# Mutating a minibinder against a DUF2147 domain-containing protein

The target was a DUF2147 domain-containing protein from Bacteroidota.

Target sequence: MTGMFTLVSLLTFAQKATDDLSGKWKTEEGQIILISKTGDVFNGVSENEKGTVLKDVKFTGGKWKGIIQKPNGNAKADCEIVLDGKNLRIVAKKSFFTKKMVWTKS

Starting binder sequence: DLEKKFIARKFSKNAERKERIDKETMRKKVKINKEKDEKERKKLKKKLDKSVKKDKKKLRKIVNDKLNDLPASVALKYRKELMDPVNN

Folding the sequences together gives this model.
Amino acid sequence: MTGMFTLVSLLTFAQKATDDLSGKWKTEEGQIILISKTGDVFNGVSENEKGTVLKDVKFTGGKWKGIIQKPNGNAKADCEIVLDGKNLRIVAKKSFFTKKMVWTKS
Amino acid sequence: DLEKKFIARKFSKNAERKERIDKETMRKKVKINKEKDEKERKKLKKKLDKSVKKDKKKLRKIVNDKLNDLPASVALKYRKELMDPVNN
């Protein structure tokens, strides 16, 4: 069971340039992020805090990469994003620190 | 490198505390935003801001003190990277 499920999970996590990250996403804290596409780039804004949270998210080297930040523009970090069905799995890295979060389609 | 790995481990609990503060703060902001009375909403947000500043000040002091306990050359090398999260 675990081995087969793991293999299926790997196939499910394959990312494509045609993935659509757009829509309303709910963070673990209950914040609503609206992701929209302009050209090949996705950006996300917080409806609650009225500011940019995801910036310049592009498909690069088989992965979605961009900048994650606080709505006020502070605390910027590089991020990688994986679309997994109704889940958006985000890994943020800056210096020594890594933060993982999961947003759910709303 | 081994030095970065040692520093990351030494400050890991402080990073966890900062993450908890940020998460709790955002949960409270979401809850406050549901308050219909604008005057009450502003009051709660101001109280939250004060509480968060206090928590971050305490954490900032802890991180600074731990940096000062390191050899001066090591502290100088990592001070910005370790202080930036707790300053923001």
């Amino acid at each position: 069971m675990t081995g087969m499920f793991t293999l299926v999970s790997l196939l499910t996590f394959a990312q494509k340039a045609t993935d659509d990250l757009s829509g309303k996403w709910k963070t673990e804290e209950g914040q609503i992020i609206l992701i929209s596409k302009t050209g090949d780039v996705f950006n996300g804004v917080s409806e609650n805090e009225k500011g940019t949270v995801l910036k310049d998210v592009k498909f690069t080297g088989g992965k979605w990469k961009g900048i994650i930040q606080k709505p006020n523009g502070n605390a910027k970090a590089d991020c990688e994003i994986v679309l997994d069905g109704k889940n958006l799995r985000i890994v943020a890295k800056k210096s020594f620190f890594t933060k993982k979060m999961v947003w759910t389609k709303s | 490198d081994l030095e970065k790995k040692f520093i990351a481990r030494k400050f890991s609990k402080n990073a966890e505390r900062k993450e908890r503060i940020d998460k709790e703060t955002m949960r409270k902001k979401v809850k406050i935003n549901k308050e219909k009375d604008e005057k009450e909403r502003k009051k709660l947000k101001k109280k939250l801001d004060k509480s968060v500043k206090k928590d971050k000040k305490k954490l900032r002091k802890i991180v600074n003190d731990k940096l000062n306990d390191l050899p001066a050359s090591v502290a100088l090398k990592y001070r910005k990277e370790l202080m930036d999260p707790v300053n923001n």

All structures and outcomes here were computed, and none was measured in an experiment.

## The F96 patch and the binder's tail

The first mutant combined K4V and E81H, with the starting design as its parent. Binder K4, on helix 1, lay against target F96, while E81, on helix 3, touched target S95 and F96. Predicted binding trailed far behind the parent's. Both new residues kept those contacts, and H81 added a hydrogen bond to target S95, but binder P85 lost target F97. These small changes did not explain the size of the drop, and neither mutation was tested alone.

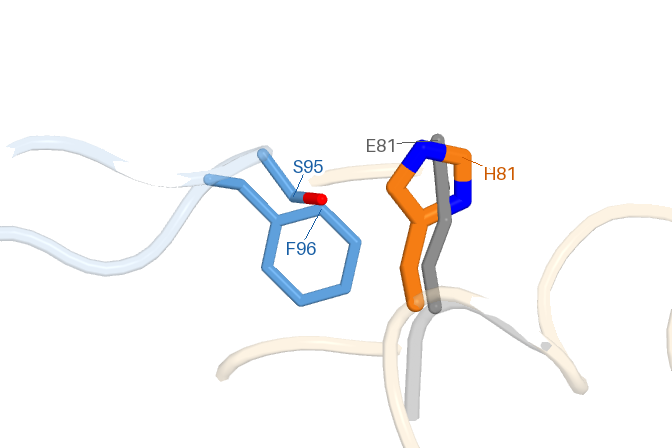
E81H beside target S95 and F96, with the old side chain in gray, the new one in orange and target residues in blue. The close-ups each come from a single predicted structure, whose polar contacts are dashed; a bond that most other predictions lack is treated as absent in the text.

I7K put a lysine in place of a helix 1 isoleucine that also rested on target F96. Binding was expected to be much weaker than the parent's. The mutant had no reliable placement on the target, probably because a flexible, charged side chain made a poor substitute for a branched hydrocarbon against the phenyl ring.

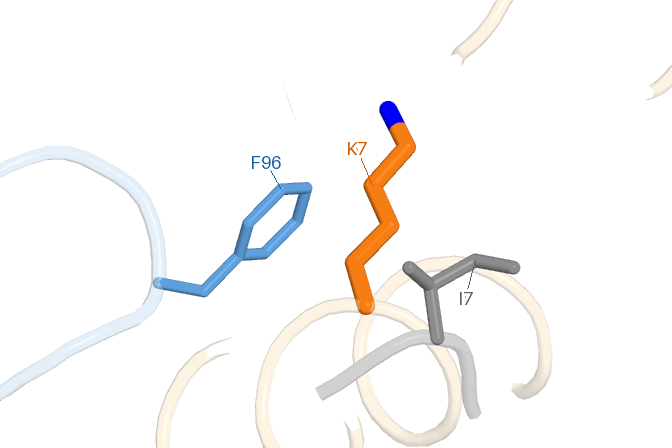
I7K near target F96, with the mutant laid onto the parent's pose.

N88T changed the binder's C-terminal residue, which made a backbone hydrogen bond with target K70. Here the prediction was for worse binding. T88 found no lasting partner, and binder V86 settled against target A75 and K94. The salt bridge from binder K29 to target E49 disappeared, as did the contact from P85 to target F97. Threonine's beta branch may have favored a different path for the tail.

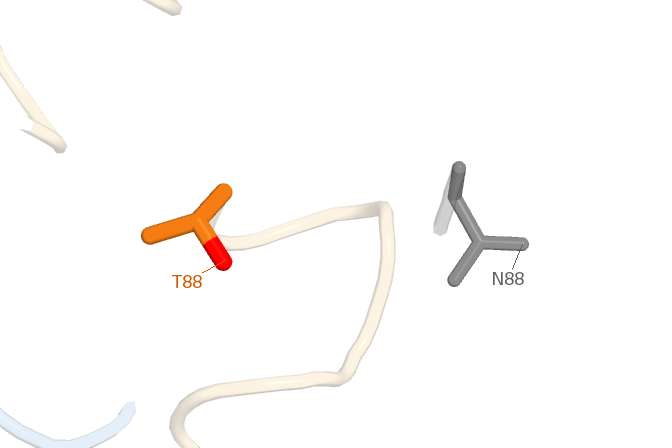
N88T, with the parent laid onto the new pose and no target residue near enough to draw.

## The charged face around target E29 and K70

E19L and R27D came together on helix 1, where E19 had touched target K99 and R27 had touched target E29. With these mutations, the modelled complex weakened sharply, and no dependable pose emerged. Both old residues had faced an opposite charge. Leucine removed one such pairing and aspartate set an acid opposite an acid, so either could have contributed.

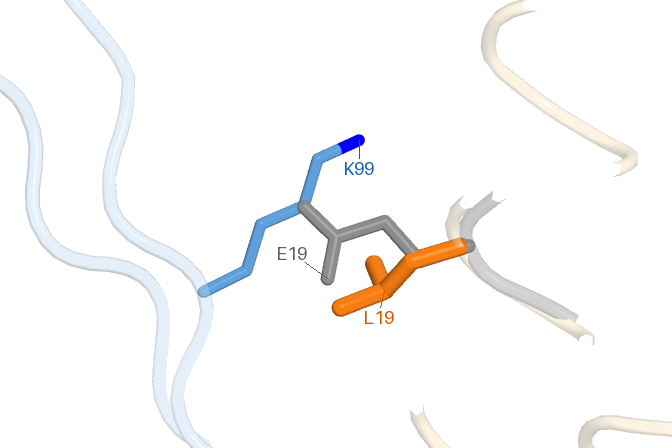
E19L near target K99, with the mutant laid onto the parent's pose.

Next came M26G with Y78F. Binder M26 spanned target E29, Q31 and E49, and Y78 leaned on target F96. The pair greatly worsened predicted binding and left the binder's position uncertain. Glycine was the likelier cause, since it removed an entire side chain and tends to destabilize helices, whereas Y78F removed only a hydroxyl. The two were never separated, though.

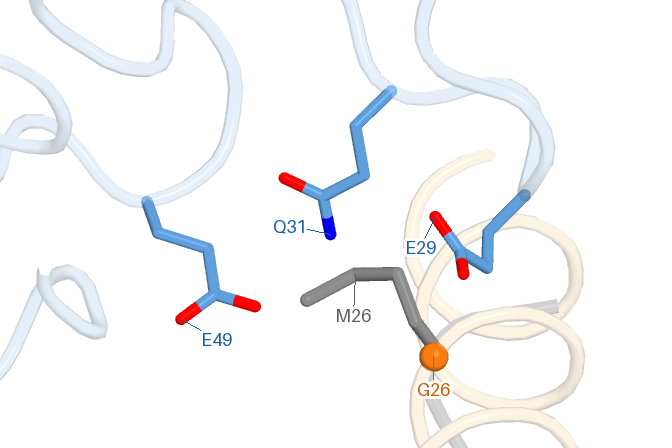
M26G with target E29, Q31 and E49.

K56L replaced a helix 2 lysine that sat close to another positive charge, target K70. Computed binding fell well short of the parent's. L56 made no stable contact, and the binder shifted: D22 lost its salt bridge to target K70 and E19 left target K99, while K18, M26 and K29 picked up target F97, E28 and E29, respectively. Despite the apparent repulsion, K56 may have helped to set the original pose.

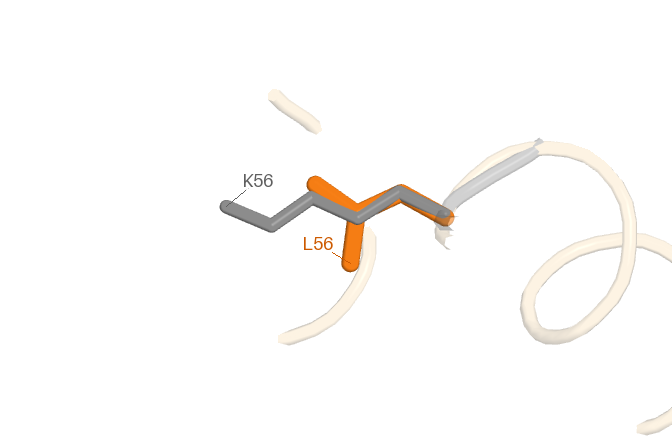
K56L, with the parent laid onto the new pose and no target residue within drawing range.

R27D returned with M83E, combining the change opposite target E29 with one at a helix 3 position that had no regular target contact. Much weaker binding than the parent's was expected. The binder adopted a different pose in which neither new acid engaged the target. Repulsion from target E29 would fit both R27D mutants, although each carried a second mutation.

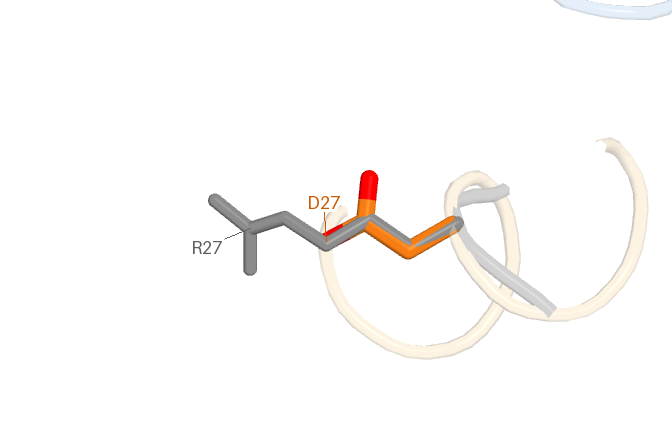
R27D, with the parent laid onto the new pose and no target residue close enough to show.

## The aromatic patch and its charged neighbors

A8V and D22N altered a binder alanine against target F96 and the aspartate that formed a salt bridge with target K70. The prediction for this one was far poorer binding. V8 still met the ring, but N22 only grazed the lysine, and binder M26 and K29 both lost target E49. Giving up the charge pair was a plausible cause, though the added bulk at position 8 could also have mattered.

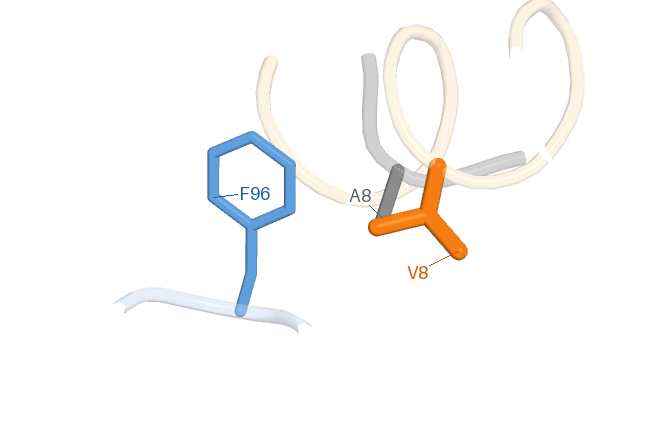
A8V beside target F96.

Y78W and L82I changed two helix 3 residues that both lay on target F96. With both in place, the modelled complex held together about as well as before, and the parent was kept. W78 and I82 only brushed the ring, while binder D84 gained a salt bridge to target K94 and N88 reached target A75. The new contacts may have offset the looser packing.

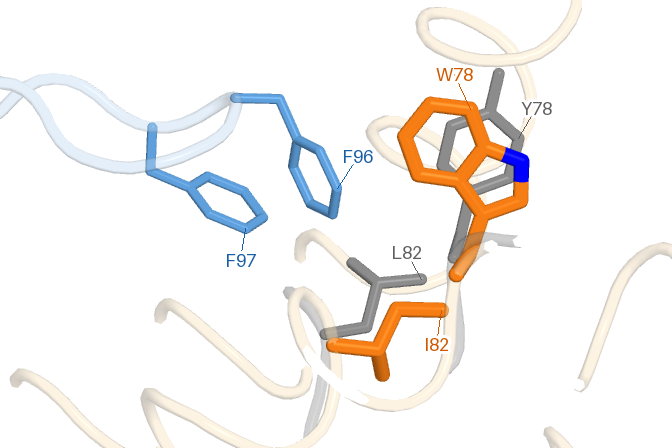
L82I and Y78W with target F96 and F97.

K56R kept the positive charge near target K70, and its partner E81A trimmed a side chain that touched target S95 and F96. Together they cut predicted binding severely. A81 still touched target F96 and made a backbone hydrogen bond with target S95, but R56 had no steady partner. The pose slid, with the same gains and losses elsewhere as in K56L. That repetition suggested that position 56 needed lysine itself, and that charge alone was not enough.

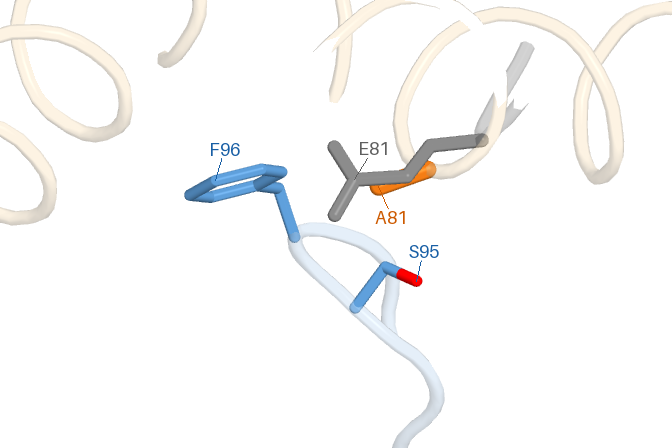
E81A with target S95 and F96.

E19Y placed an aromatic ring where the binder's glutamate had rested against target K99. Predicted binding resembled the parent's, so the mutation was not carried forward. Y19 kept that contact, plausibly by lying along the lysine's hydrocarbon stem. Binder E16 formed a salt bridge with target K99 and K23 formed one with target E29, while P85 lost target F97. An acid at position 19 therefore seemed dispensable.

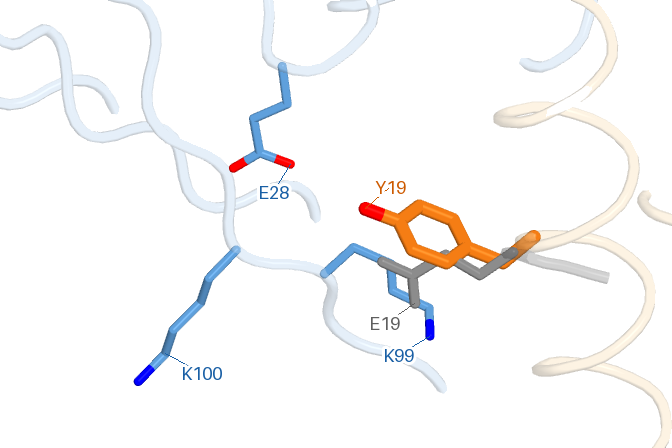
E19Y with target E28, K99 and K100.

## Target E29 to Q31, and the S95 loop

M26R and V30T came as a pair. Binder M26 had covered target E29, Q31 and E49, and V30 had sat on target G30 and Q31. Binding was expected to be far weaker than the parent's, and no trustworthy pose was found. Arginine might look suited to the nearby glutamates, but this spot may have depended on nonpolar packing, which both mutations reduced.

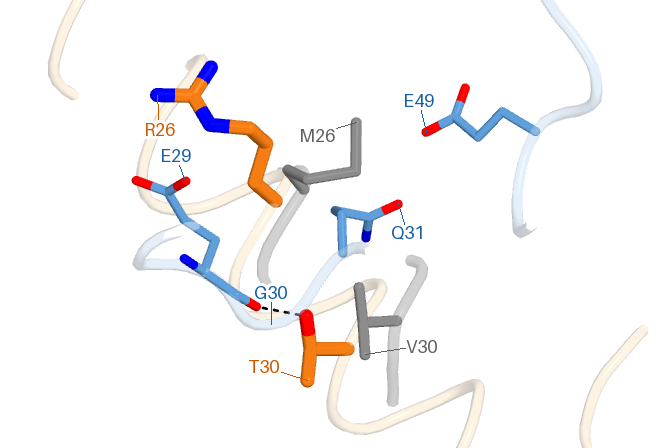
M26R and V30T with target E29, G30, Q31 and E49.

V30W, made alone, enlarged the binder side chain over target G30 and Q31. The upshot was much worse predicted binding, again without a settled placement. Because glycine has no side chain, the valine probably sat close to the target's backbone, leaving too little room for an indole.

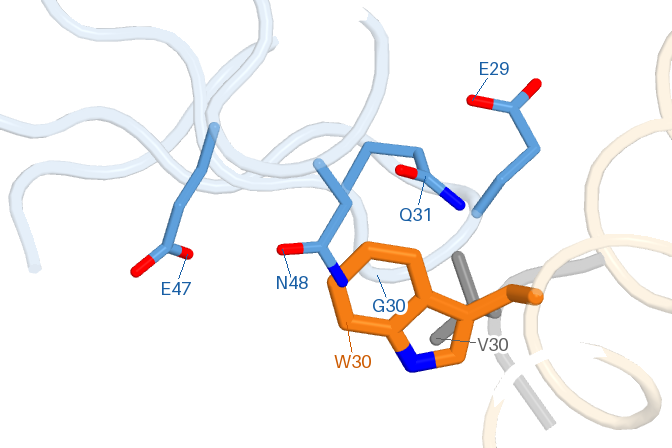
V30W with target E29, G30, Q31, E47 and N48.

I7S and E81D shortened two binder residues, the first against target F96 and the second against target S95 and F96. The modelled complex weakened greatly as a result, and its geometry could not be assigned with confidence. As with I7K, losing the isoleucine's hydrophobic surface was a likely reason, but this pair could not separate that from the effect of E81D.

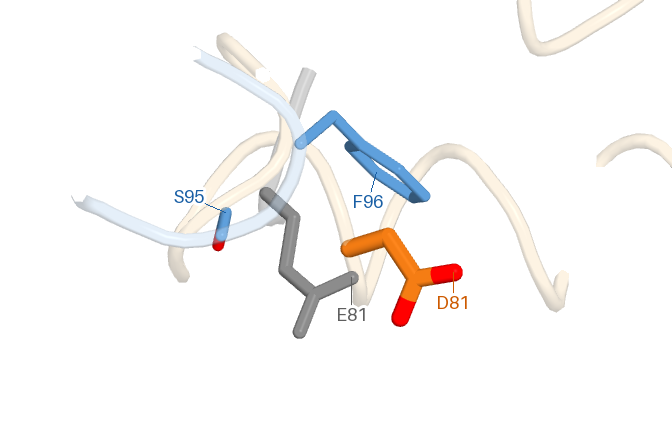
E81D near target S95 and F96, with the mutant laid onto the parent's pose.

R27K exchanged one basic residue for another at the binder position touching target E29. It lowered predicted binding by a wide margin. K27 still met the glutamate, but binder K29 lost its salt bridge to target E49 and P85 came away from target F97. Arginine's reach and flat guanidinium group may have mattered along with its charge, although the local contacts did not show why.

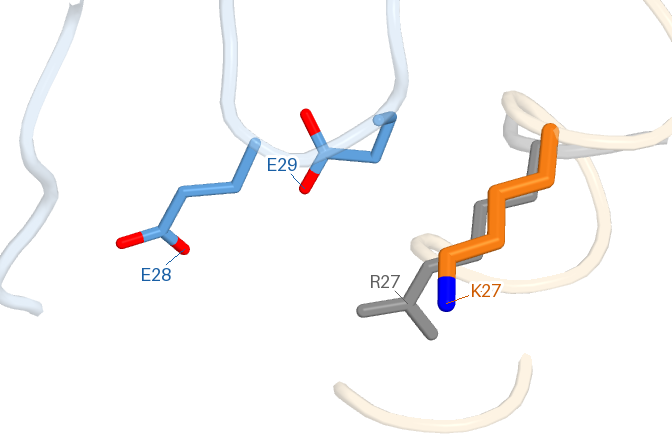
R27K with target E28 and E29.

## Target F97 and the surrounding loops

P85H replaced a helix 3 proline that lay against target F97. Predicted binding surpassed the parent's, and this mutant became the new parent. H85 kept the contact with that ring. Binder K29 went from a salt bridge with target E49 to simple packing, and E19 lost target K99. Histidine may have offered the phenylalanine a better surface, or removing proline may have relaxed the end of the helix.

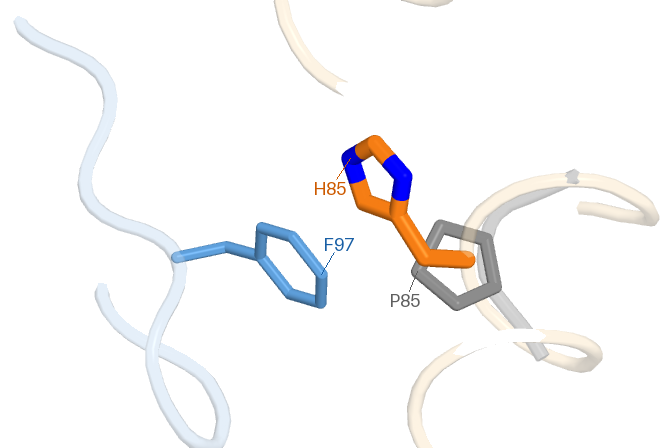
P85H beside target F97.

On that background, K23Y was combined with H85M. Binder K23 had formed a salt bridge with target E28 and touched target E29, while H85 lay on target F97. Binding was expected to be on par with the parent's, and neither mutation was kept. Y23 rested against both glutamates, M85 held the phenylalanine, and binder E19 regained target K99. Unless opposing effects cancelled, neither the salt bridge at 23 nor a ring at 85 was essential.

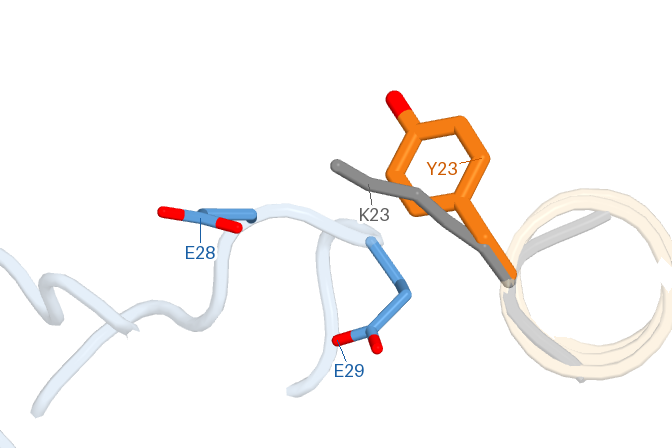
K23Y with target E28 and E29.

K29R and E81D were also made on the P85H parent. There, binder K29 touched target E49, and E81 hydrogen-bonded to target S95 while contacting both it and target F96. This mutant was predicted to bind better and took over as the parent. R29 added a salt bridge to its packing on target E49, and D81 kept its hold on target S95 but let go of target F96. Arginine's longer reach offered a plausible explanation, but neither mutation could be credited alone. The tolerance of D81 here also pointed toward I7S as the problem in the earlier pair.

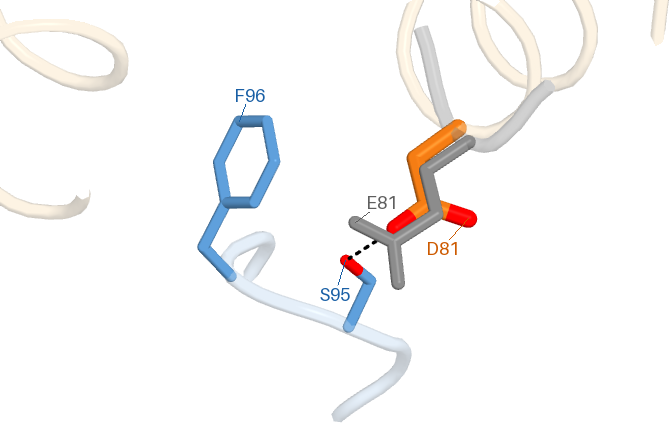
E81D with target S95 and F96.

A8H and N88M were added to the parent carrying K29R, E81D and P85H. By then binder A8 only skimmed target F96, and N88 still made its backbone hydrogen bond with target K70. With these two mutations, the computed complex became much weaker. H8 pressed on target F96, M88 kept the hydrogen bond and reached target A75, and binder L82 gained target F97, but M26 lost target E49. The contacts did not readily explain the loss, though extra bulk may have nudged helix 1 from its preferred seat.

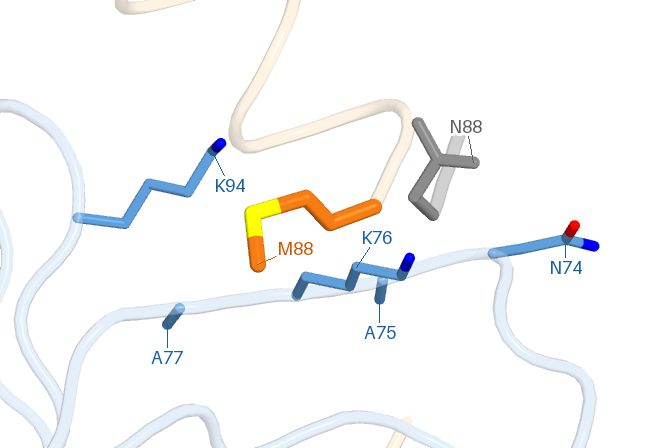
N88M with target N74, A75, K76, A77 and K94.

## The interface as a whole

The best design carried K29R, E81D and P85H, and was predicted to bind far better than the starting design.

Final binder sequence: DLEKKFIARKFSKNAERKERIDKETMRKRVKINKEKDEKERKKLKKKLDKSVKKDKKKLRKIVNDKLNDLPASVALKYRKDLMDHVNN

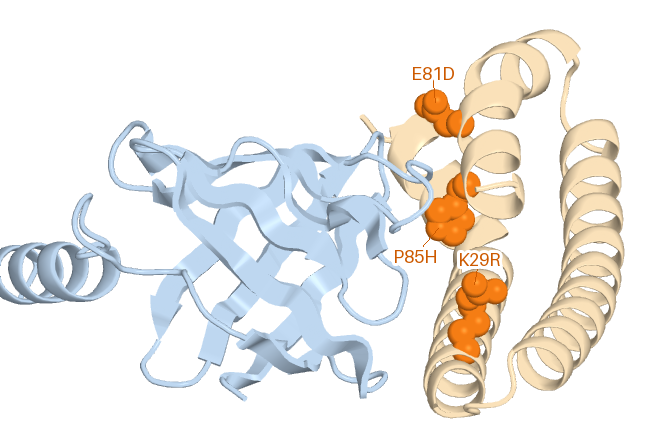
The final complex, with the target in pale blue, the binder in pale orange and the side chains changed from the start as orange spheres.

The predictions favored a binder that covered target F96 with I7, L82 and K4, and target F97 with A15 and H85. Histidine did better than proline at 85, and methionine looked workable in a double mutant. Beside those rings, binder D81 supplied a hydrogen bond to target S95.

On the polar face, they favored matched charges: binder D22 with target K70, R27 with target E29, and R29 with target E49. Nonpolar M26 and compact V30 provided the packing over target E29 to Q31. Binder positions 19 and 23 were more forgiving, each accepting tyrosine in the mutant tested.

The clearest changes to avoid were lysine at binder position 7 or 27, tryptophan at 30, leucine at 56 and, less severely, threonine at 88. Double mutants also cast doubt on enlarging A8, neutralizing D22, replacing M26 and putting an acid at 27. Even binder K56, despite its like charge near target K70, was best left alone in these predictions.